# Mutations in a nanobody designed against a bacterial RRXRR domain-containing protein

The target is a bacterial RRXRR domain-containing protein.

Target sequence: MPARRLLVNTTKRRKPLDEAERQRIKIEIDQFYARRRRIQVRQKQREHAARIRYPAGILVGITSCHFKEQVCLWVLSIEPNRGVPFDEDYAICGIDATGGYTRSVAVSIKHGTRVELIP

Starting nanobody sequence: QVQLQESGGGLVQAGGSLRLSCAVSGSTFSNLRMDWYRQAPGKQRELVASLSSGGSTYYADSVKGRFTITRDNAKNTVYLQMNSLKPEDTAVYYCHALEPDPDYPHINTMYWGQGTQVTVSS

Folding the sequences together gives this model.
């Protein structure tokens, strides 16, 4: 039978890194995780503040460059960032006031999203 | 529309394992974000785990390292594998789906299952 890896020779061998390069790579990895941790802390802080500012039962209007018109919803809960992307801080879950009271929605809040209380 | 049917709940000893299943119909399963929520008696419902359509996961801090959310696109089913269970995990577990709105890309319609009881005894 023909060799199972007939074309493996197209894979280039990695060259050994010198000690200075190893240290630079380690520093870059450590900096990446430190930055990621800082982002997560800020997202949790914004989520906590949103739970205070937007309690269940109030009406909010939400605007974004991605919306054709303001989205209005009765707040049910504030939910945490669901792991992606970095620009999502939290979600507002509520009952869609523009589509009647039978549809529940979750609206992602990120940079460029404006939330206002509707008296 | 979207219909969610949970199974796999029950009584289990502390330290044991349980796998919850949620069968999904009425939508293109691969487009949905799938969540597990739980609600213990006298407590507010909390998000436990989430799995995006792109395969990204989220876990509440209280379950990280013990619970795993997965999906099987061939069976249109999402799973919650729960290991090292504690009495504090006792709750009704709800399957939850987020279907993207075609007109509003950051808005998702929410659908709920009816819940399945998980009881972890000491």
């Amino acid at each position: 039978m023909p060799a199972r890896r007939l074309l493996v020779n197209t894979t280039k061998r990695r060259k050994p890194l010198d000690e200075a390069e190893r240290q630079r790579i380690k520093i870059e990895i450590d900096q990446f995780y430190a930055r990621r941790r800082r982002i997560q802390v800020r997202q949790k802080q914004r989520e906590h503040a949103a739970r205070i500012r937007y309690p269940a039962g109030i009406l909010v209007g939400i605007t974004s460059c991605h919306f054709k018109e303001q989205v209005c919803l009765w707040v049910l809960s504030i939910e945490p960032n669901r792991g992606v992307p970095f620009d999502e801080d939290y979600a507002i879950c509520g009952i869609d006031a523009t589509g009647g009271y039978t549809r529940s929605v979750a609206v992602s809040i990120k940079h460029g999203t404006r939330v206002e209380l509707i008296p | 529309q979207v219909q969610l049917q949970e199974s796999g709940g029950g009584l289990v000893q502390a330290g044991g394992s349980l796998r919850l299943s949620c069968a999904v119909s009425g939508s293109t399963f691969s487009n949905l974000r799938m969540d597990w929520y739980r609600q213990a008696p006298g407590k507010q419902r909390e998000l436990v785990a989430s799995l995006s359509s792109g395969g990204s996961t989220y876990y509440a801090d209280s379950v990280k390292g013990r619970f795993t959310i997965t999906r099987d696109n061939a069976k249109n089913t999402v799973y919650l594998q729960m290991n090292s269970l504690k009495p504090e995990d006792t709750a009704v577990y709800y399957c939850h789906a987020l279907e993207p709105d075609p007109d509003y890309p950051h808005i998702n319609t929410m659908y709920w299952g009816q819940g399945t009881q998980v009881t972890v005894s000491s």

All structures and effects on binding described here are computed, not measured.

## Step 1: S52M/L98R

Binder Ser52 in CDR2 (numbered sequentially along the chain) has no stable target contact, and Leu98 in CDR3 only grazes target Ala106. Once S52M/L98R is in the sequence, affinity is predicted to be higher, and this variant becomes the template, the design on which further mutations are made.

Met52 rests against target Gly83, and Arg98 hydrogen-bonds to target Asn81 and the Pro80 backbone. This hold on a target loop probably outweighs contacts lost by binder Tyr104 and Pro105, although neither mutation can be credited alone.

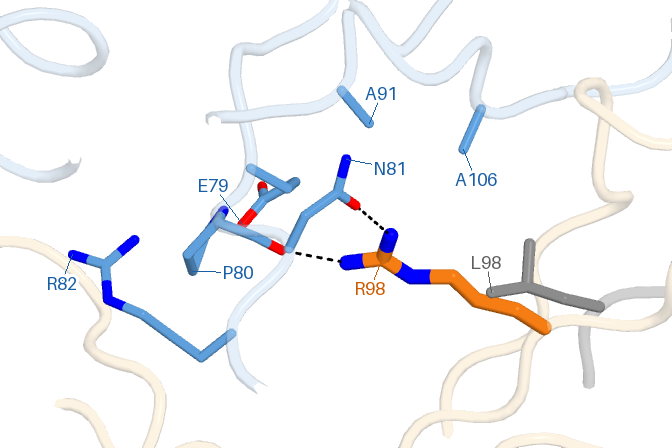
L98R, with the old side chain in gray, the new one in orange and target residues including Pro80, Asn81 and Ala106 in blue. Only one of the repeated predictions is pictured each time, with dashes for its possible hydrogen bonds; some don't hold up in repeat predictions, and the text doesn't count them.

## Step 2: D101N/I107Y

In CDR3, Asp101 forms a salt bridge with target Arg103, and Ile107 lies against target Val71, Val105 and Val107. The D101N/I107Y variant is expected to bind about as well as the template and is not adopted.

Asn101 makes no lasting contact. Tyr107 keeps the valine contacts and adds hydrogen bonds to target Asp96 and Arg103. These may offset the loss of the Asp101 salt bridge and of another between binder Arg45 and target Glu79.

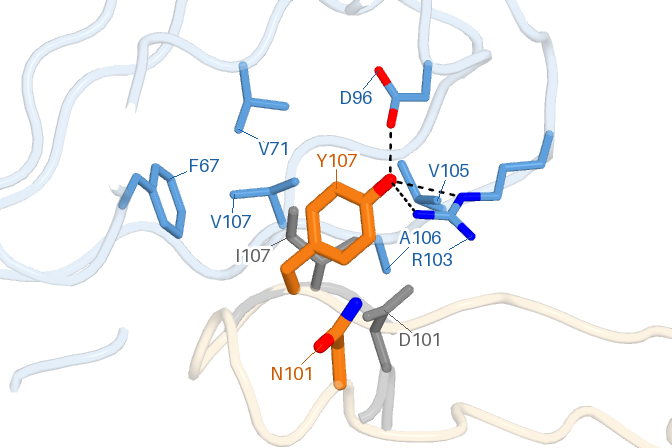
D101N/I107Y beside target Val71, Asp96, Arg103, Val105 and Val107.

## Step 3: Y58R

Tyr58 in CDR2 lies against target Arg82. Following Y58R, the nanobody is predicted to bind far more weakly, so the template keeps Tyr58.

The variant cannot be placed reliably on the target, leaving its contacts unknown. Replacing an aromatic ring with a positive charge beside an arginine plausibly trades packing for repulsion.

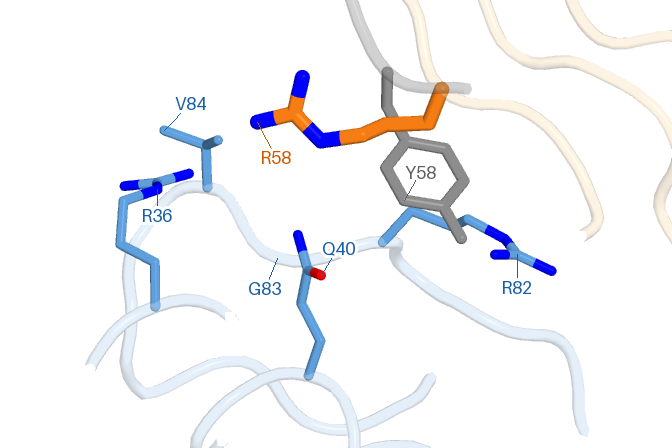
Y58R with target Arg36, Gln40 and Arg82.

## Step 4: S50R/D101M

Ser50 in CDR2 has no persistent contact, while binder Asp101 pairs with target Arg103. Introduced into the binder, S50R/D101M compromises predicted affinity, and the template stands.

Arg50 hydrogen-bonds to the backbone of target Arg82, but Met101 only brushes target Arg103 and Val105. Binder Arg98 gains contact with target Ala106 and loses its bond to the Pro80 backbone. The lost polar contacts may cost more than the new ones return.

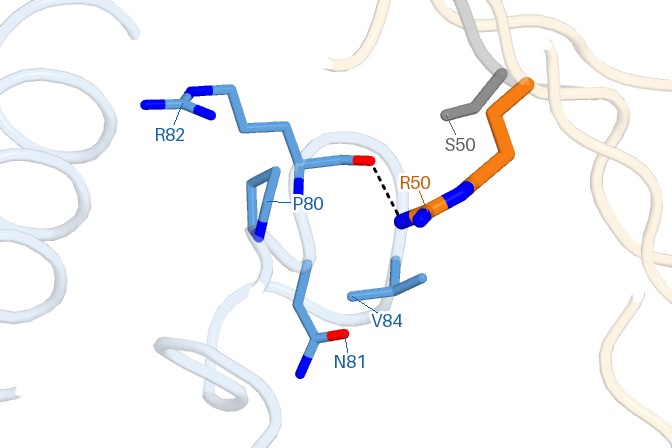
S50R with target Pro80, Asn81, Arg82 and Val84.

## Step 5: H106Y/N108Y

In CDR3, His106 and Asn108 pair backbone to backbone with target Ser108 and Ala106, respectively, and His106 also contacts target His66. Once H106Y/N108Y is in place, computed affinity is higher, and both mutations enter the template.

The backbone bonds persist, and Tyr106 spreads across target His66, Glu88, Ser108 and Lys110. Its larger ring may cover this surface better, but Tyr108 arrives with it and neighboring CDR3 contacts also shift, so the gain belongs to the pair.

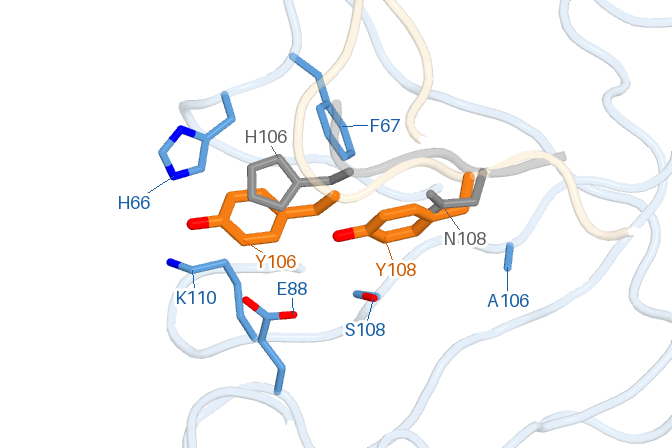
H106Y/N108Y with target His66, Glu88, Ala106, Ser108 and Lys110.

## Step 6: S50I

Binder Ser50 now lightly touches target Arg82. The S50I variant is expected to bind more avidly than the template and replaces it.

Ile50 makes only glancing contact with target Asn81 and Arg82. Binder Arg33 in CDR1 gains hydrogen bonds to target Asn81 and the Pro80 backbone, while binder Met52 leaves target Gly83. The branched hydrophobic side chain may act indirectly, by adjusting how its neighbors meet this loop.

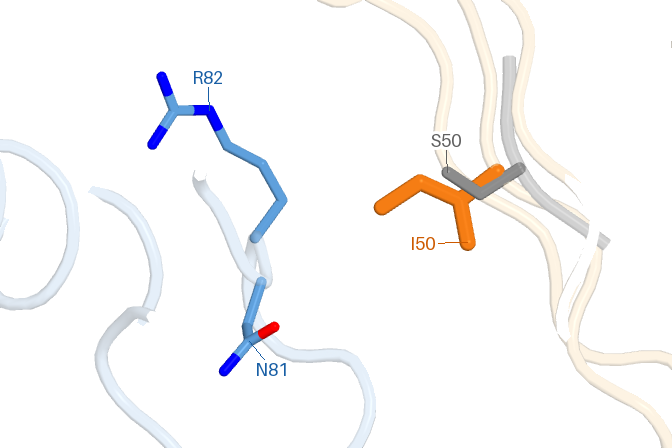
S50I with target Asn81 and Arg82.

## Step 7: T109N

Thr109 in CDR3 hydrogen-bonds to target Arg103. Following T109N, modelled binding is weaker, and threonine is retained.

Asn109 also bonds to target Arg103, and binder Met110 gains contact with target Ser104, so the contacts do not explain the decline. Threonine's preference for an extended backbone may matter in a segment that pairs with a target strand.

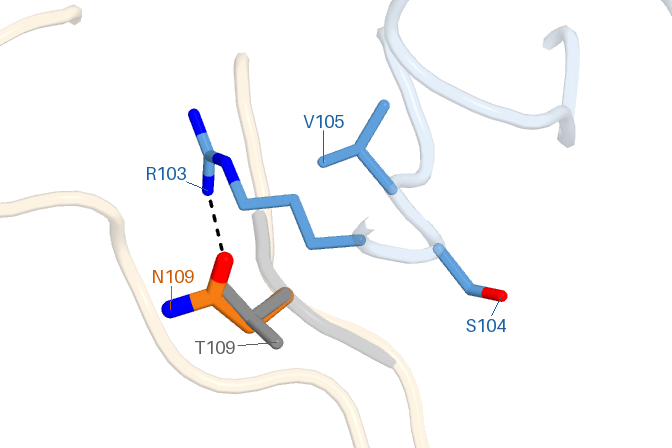
T109N with target Arg103, Ser104 and Val105.

## Step 8: L32Y/S56L/D101Q

Leu32 in CDR1 has no stable contact, Ser56 in CDR2 grazes target Val84, and binder Asp101 forms its salt bridge with target Arg103. Introduced together, L32Y/S56L/D101Q improve predicted affinity, and all are carried forward.

Leu56 packs against target Val84, whereas Tyr32 makes no lasting contact and Gln101 merely skims target Val105. Binder Tyr108 gains a hydrogen bond to target Glu88 and packing against Ala106, although other CDR3 contacts with target His66, Phe67 and Val71 lapse. The new hydrophobic contact and better-seated tyrosine plausibly outweigh these losses, and the salt bridge appears dispensable in this combination.

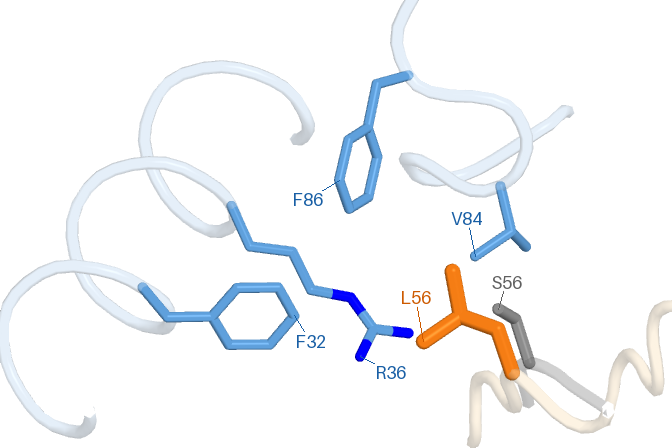
S56L with target Phe32, Arg36, Val84 and Phe86.

## Step 9: I50S/Y106D/M110H

Binder Ile50 now rests on target Asn81 and Val84, and Tyr106 covers target His66, Glu88, Ser108 and Lys110. Met110 in CDR3 contacts target Cys93, Ser104, Val105 and Ala106 and pairs with the Ser104 backbone. With I50S/Y106D/M110H in the sequence, predicted affinity is much lower, and the template is unchanged.

No dependable bound structure emerges. Each mutation puts a more polar side chain at a packing position, and Asp106 may also repel target Glu88, but the effects cannot be separated.

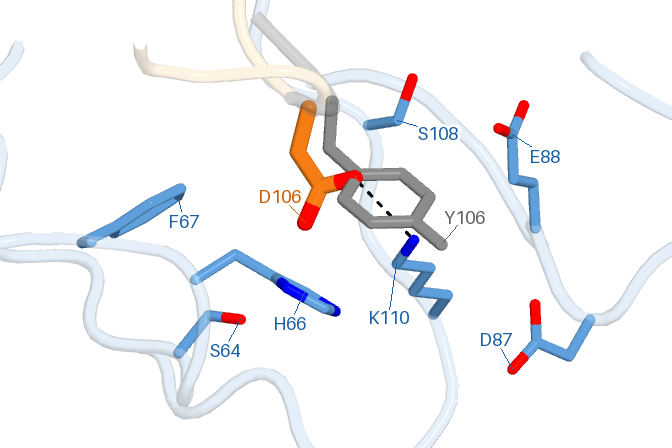
Y106D with target His66, Asp87, Glu88 and Lys110.

## Step 10: Y58A/Y106L

Binder Tyr58 lies against target Gln40 and Arg82, and Tyr106 occupies the patch around target His66. The Y58A/Y106L variant is expected to bind far less avidly than the template and is dropped.

Its placement on the target is uncertain. Both sites lose an aromatic ring, whose broad face alanine and leucine probably cannot replace.

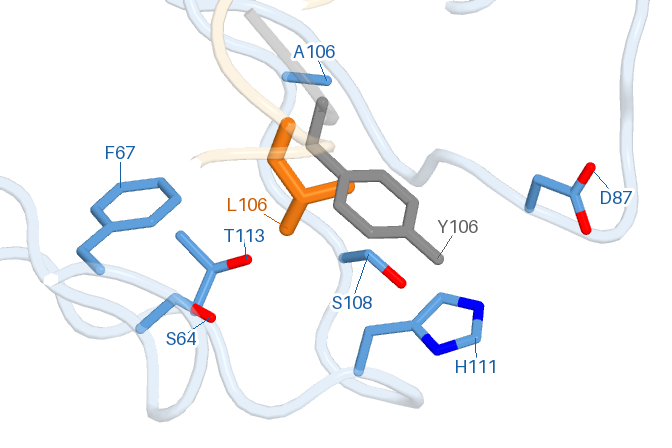
Y106L with target Phe67, Asp87, Ala106 and Ser108.

## Step 11: Y106R/Y111T

Binder Tyr106 contacts both Glu88 and Lys110 of the target, while Tyr111 in CDR3 only brushes target Arg103. Following Y106R/Y111T, predicted binding is far weaker, and both tyrosines stay.

Arg106 forms a salt bridge with target Glu88 but sits close to the like-charged target Lys110. Binder Tyr108 loses its bond to target Glu88, Met110 its backbone bond to target Ser104, and framework Tyr37 its packing against target Glu79. Repulsion and competition for the target's Glu88 may be responsible, though Y111T could contribute.

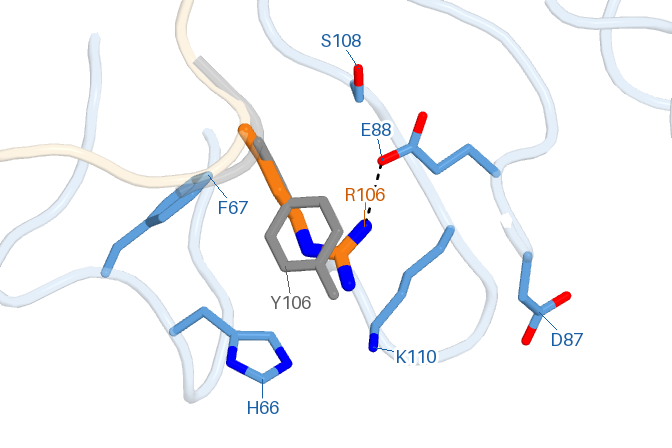
Y106R with target His66, Glu88, Ser108 and Lys110.

## Step 12: R98L/Y106G

Binder Arg98 hydrogen-bonds to target Pro80 and Asn81, and Tyr106 packs around target His66 and Ser108. Introduced into the binder, R98L/Y106G severely compromises computed affinity and is not kept.

The model settles on no clear binding mode. Leucine cannot supply arginine's side-chain hydrogen bonds, and glycine removes the ring while adding flexibility, so both sites are probably weakened.

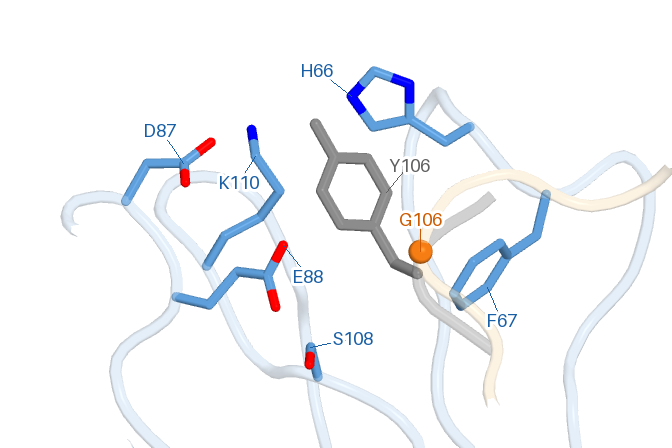
Y106G, laid onto the template's pose, with target His66, Glu88, Ser108 and Lys110.

## Step 13: I50S/R98L/Y106H

Binder Ile50 and Arg98 both engage the loop around target Asn81, while Tyr106 sits against target His66 and its neighbors. Once I50S/R98L/Y106H restores the starting residues at these positions, predicted affinity is much lower, and the template stands.

No trustworthy contacts can be assigned. The decline is consistent with these positions jointly contributing to the earlier gains, but does not rank them.

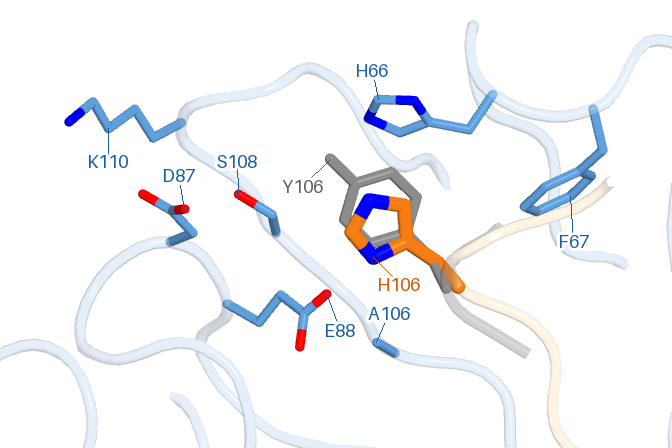
Y106H with target His66, Glu88, Ser108 and Lys110.

## Step 14: Y58F/Y106K

Binder Tyr58 contacts target Gln40 and Arg82, and Tyr106 reaches target Glu88 and Lys110. The Y58F/Y106K variant is predicted to bind far less avidly than the template and is set aside.

Its bound geometry is unresolved. Phe58 retains a ring, whereas Lys106 loses one and could repel target Lys110. That makes Y106K the likelier cause, although the Tyr58 hydroxyl may also matter.

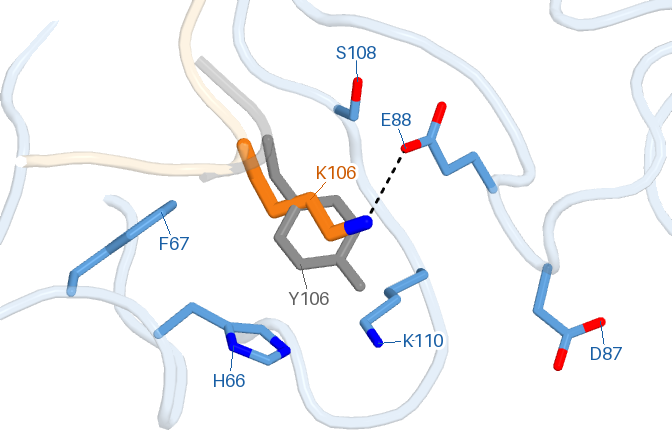
Y106K with target His66, Glu88, Ser108 and Lys110.

## Step 15: L56M/P105A/T109P

Binder Leu56 packs against target Val84. In CDR3, Pro105 grazes target His66 and Phe67, and Thr109 rests on target Arg103. Following L56M/P105A/T109P, modelled binding is far weaker, and the template is retained.

Met56 and Ala105 make no stable contacts, and Pro109 only skims target Arg103 to Val105. Binder Tyr108 loses its bond to target Glu88 and its packing against Ala106, and binder Arg45 loses its salt bridge to target Glu79. Proline may distort the strand-pairing segment, compounding the lost leucine contact.

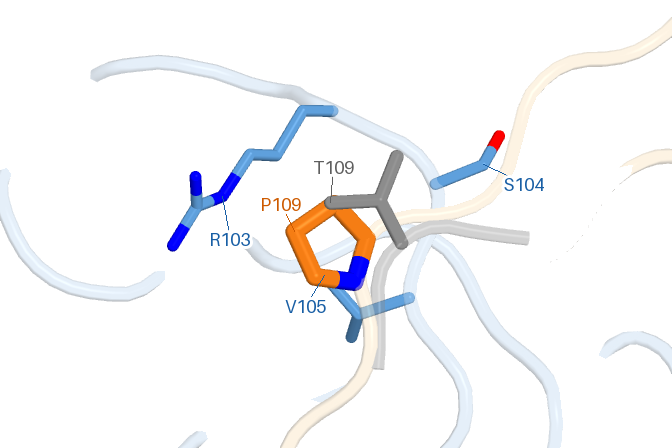
T109P with target Arg103, Ser104 and Val105.

## Final design: L32Y/S50I/S52M/S56L/L98R/D101Q/H106Y/N108Y

The template from step 8 is the best design overall. It is predicted to bind far better than the starting nanobody, and its interface is modelled with confidence.

Final sequence: QVQLQESGGGLVQAGGSLRLSCAVSGSTFSNYRMDWYRQAPGKQRELVAILMSGGLTYYADSVKGRFTITRDNAKNTVYLQMNSLKPEDTAVYYCHAREPQPDYPYIYTMYWGQGTQVTVSS

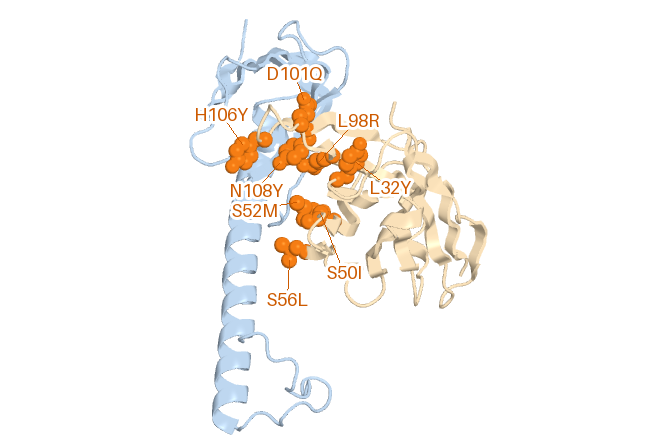
The final complex, with the target in pale blue, the binder in pale orange and side chains that differ from the start as orange spheres.

## What the predictions favor

The predictions favor a CDR3 whose residues 106, 108 and 110 pair with the backbone of the target strand from Ser104 to Ser108. The preferred side chains are tyrosines at 106 and 108, threonine at 109, and hydrophobic bulk at 107 and 110.

Around target Glu79 to Pro85, they favor hydrophobic binder residues at 50, 52 and 56, which surround target Val84, and arginines at 33 and 98, which hydrogen-bond to the loop. Binder Tyr58 supplies a ring against target Arg82, while framework Tyr37 and Arg45 engage target Glu79.

Single mutations argue against arginine at binder position 58 and asparagine at 109. Combined mutations argue, less directly, against proline at 109, against removing Arg98, and against charged, aliphatic or smaller replacements for Tyr106.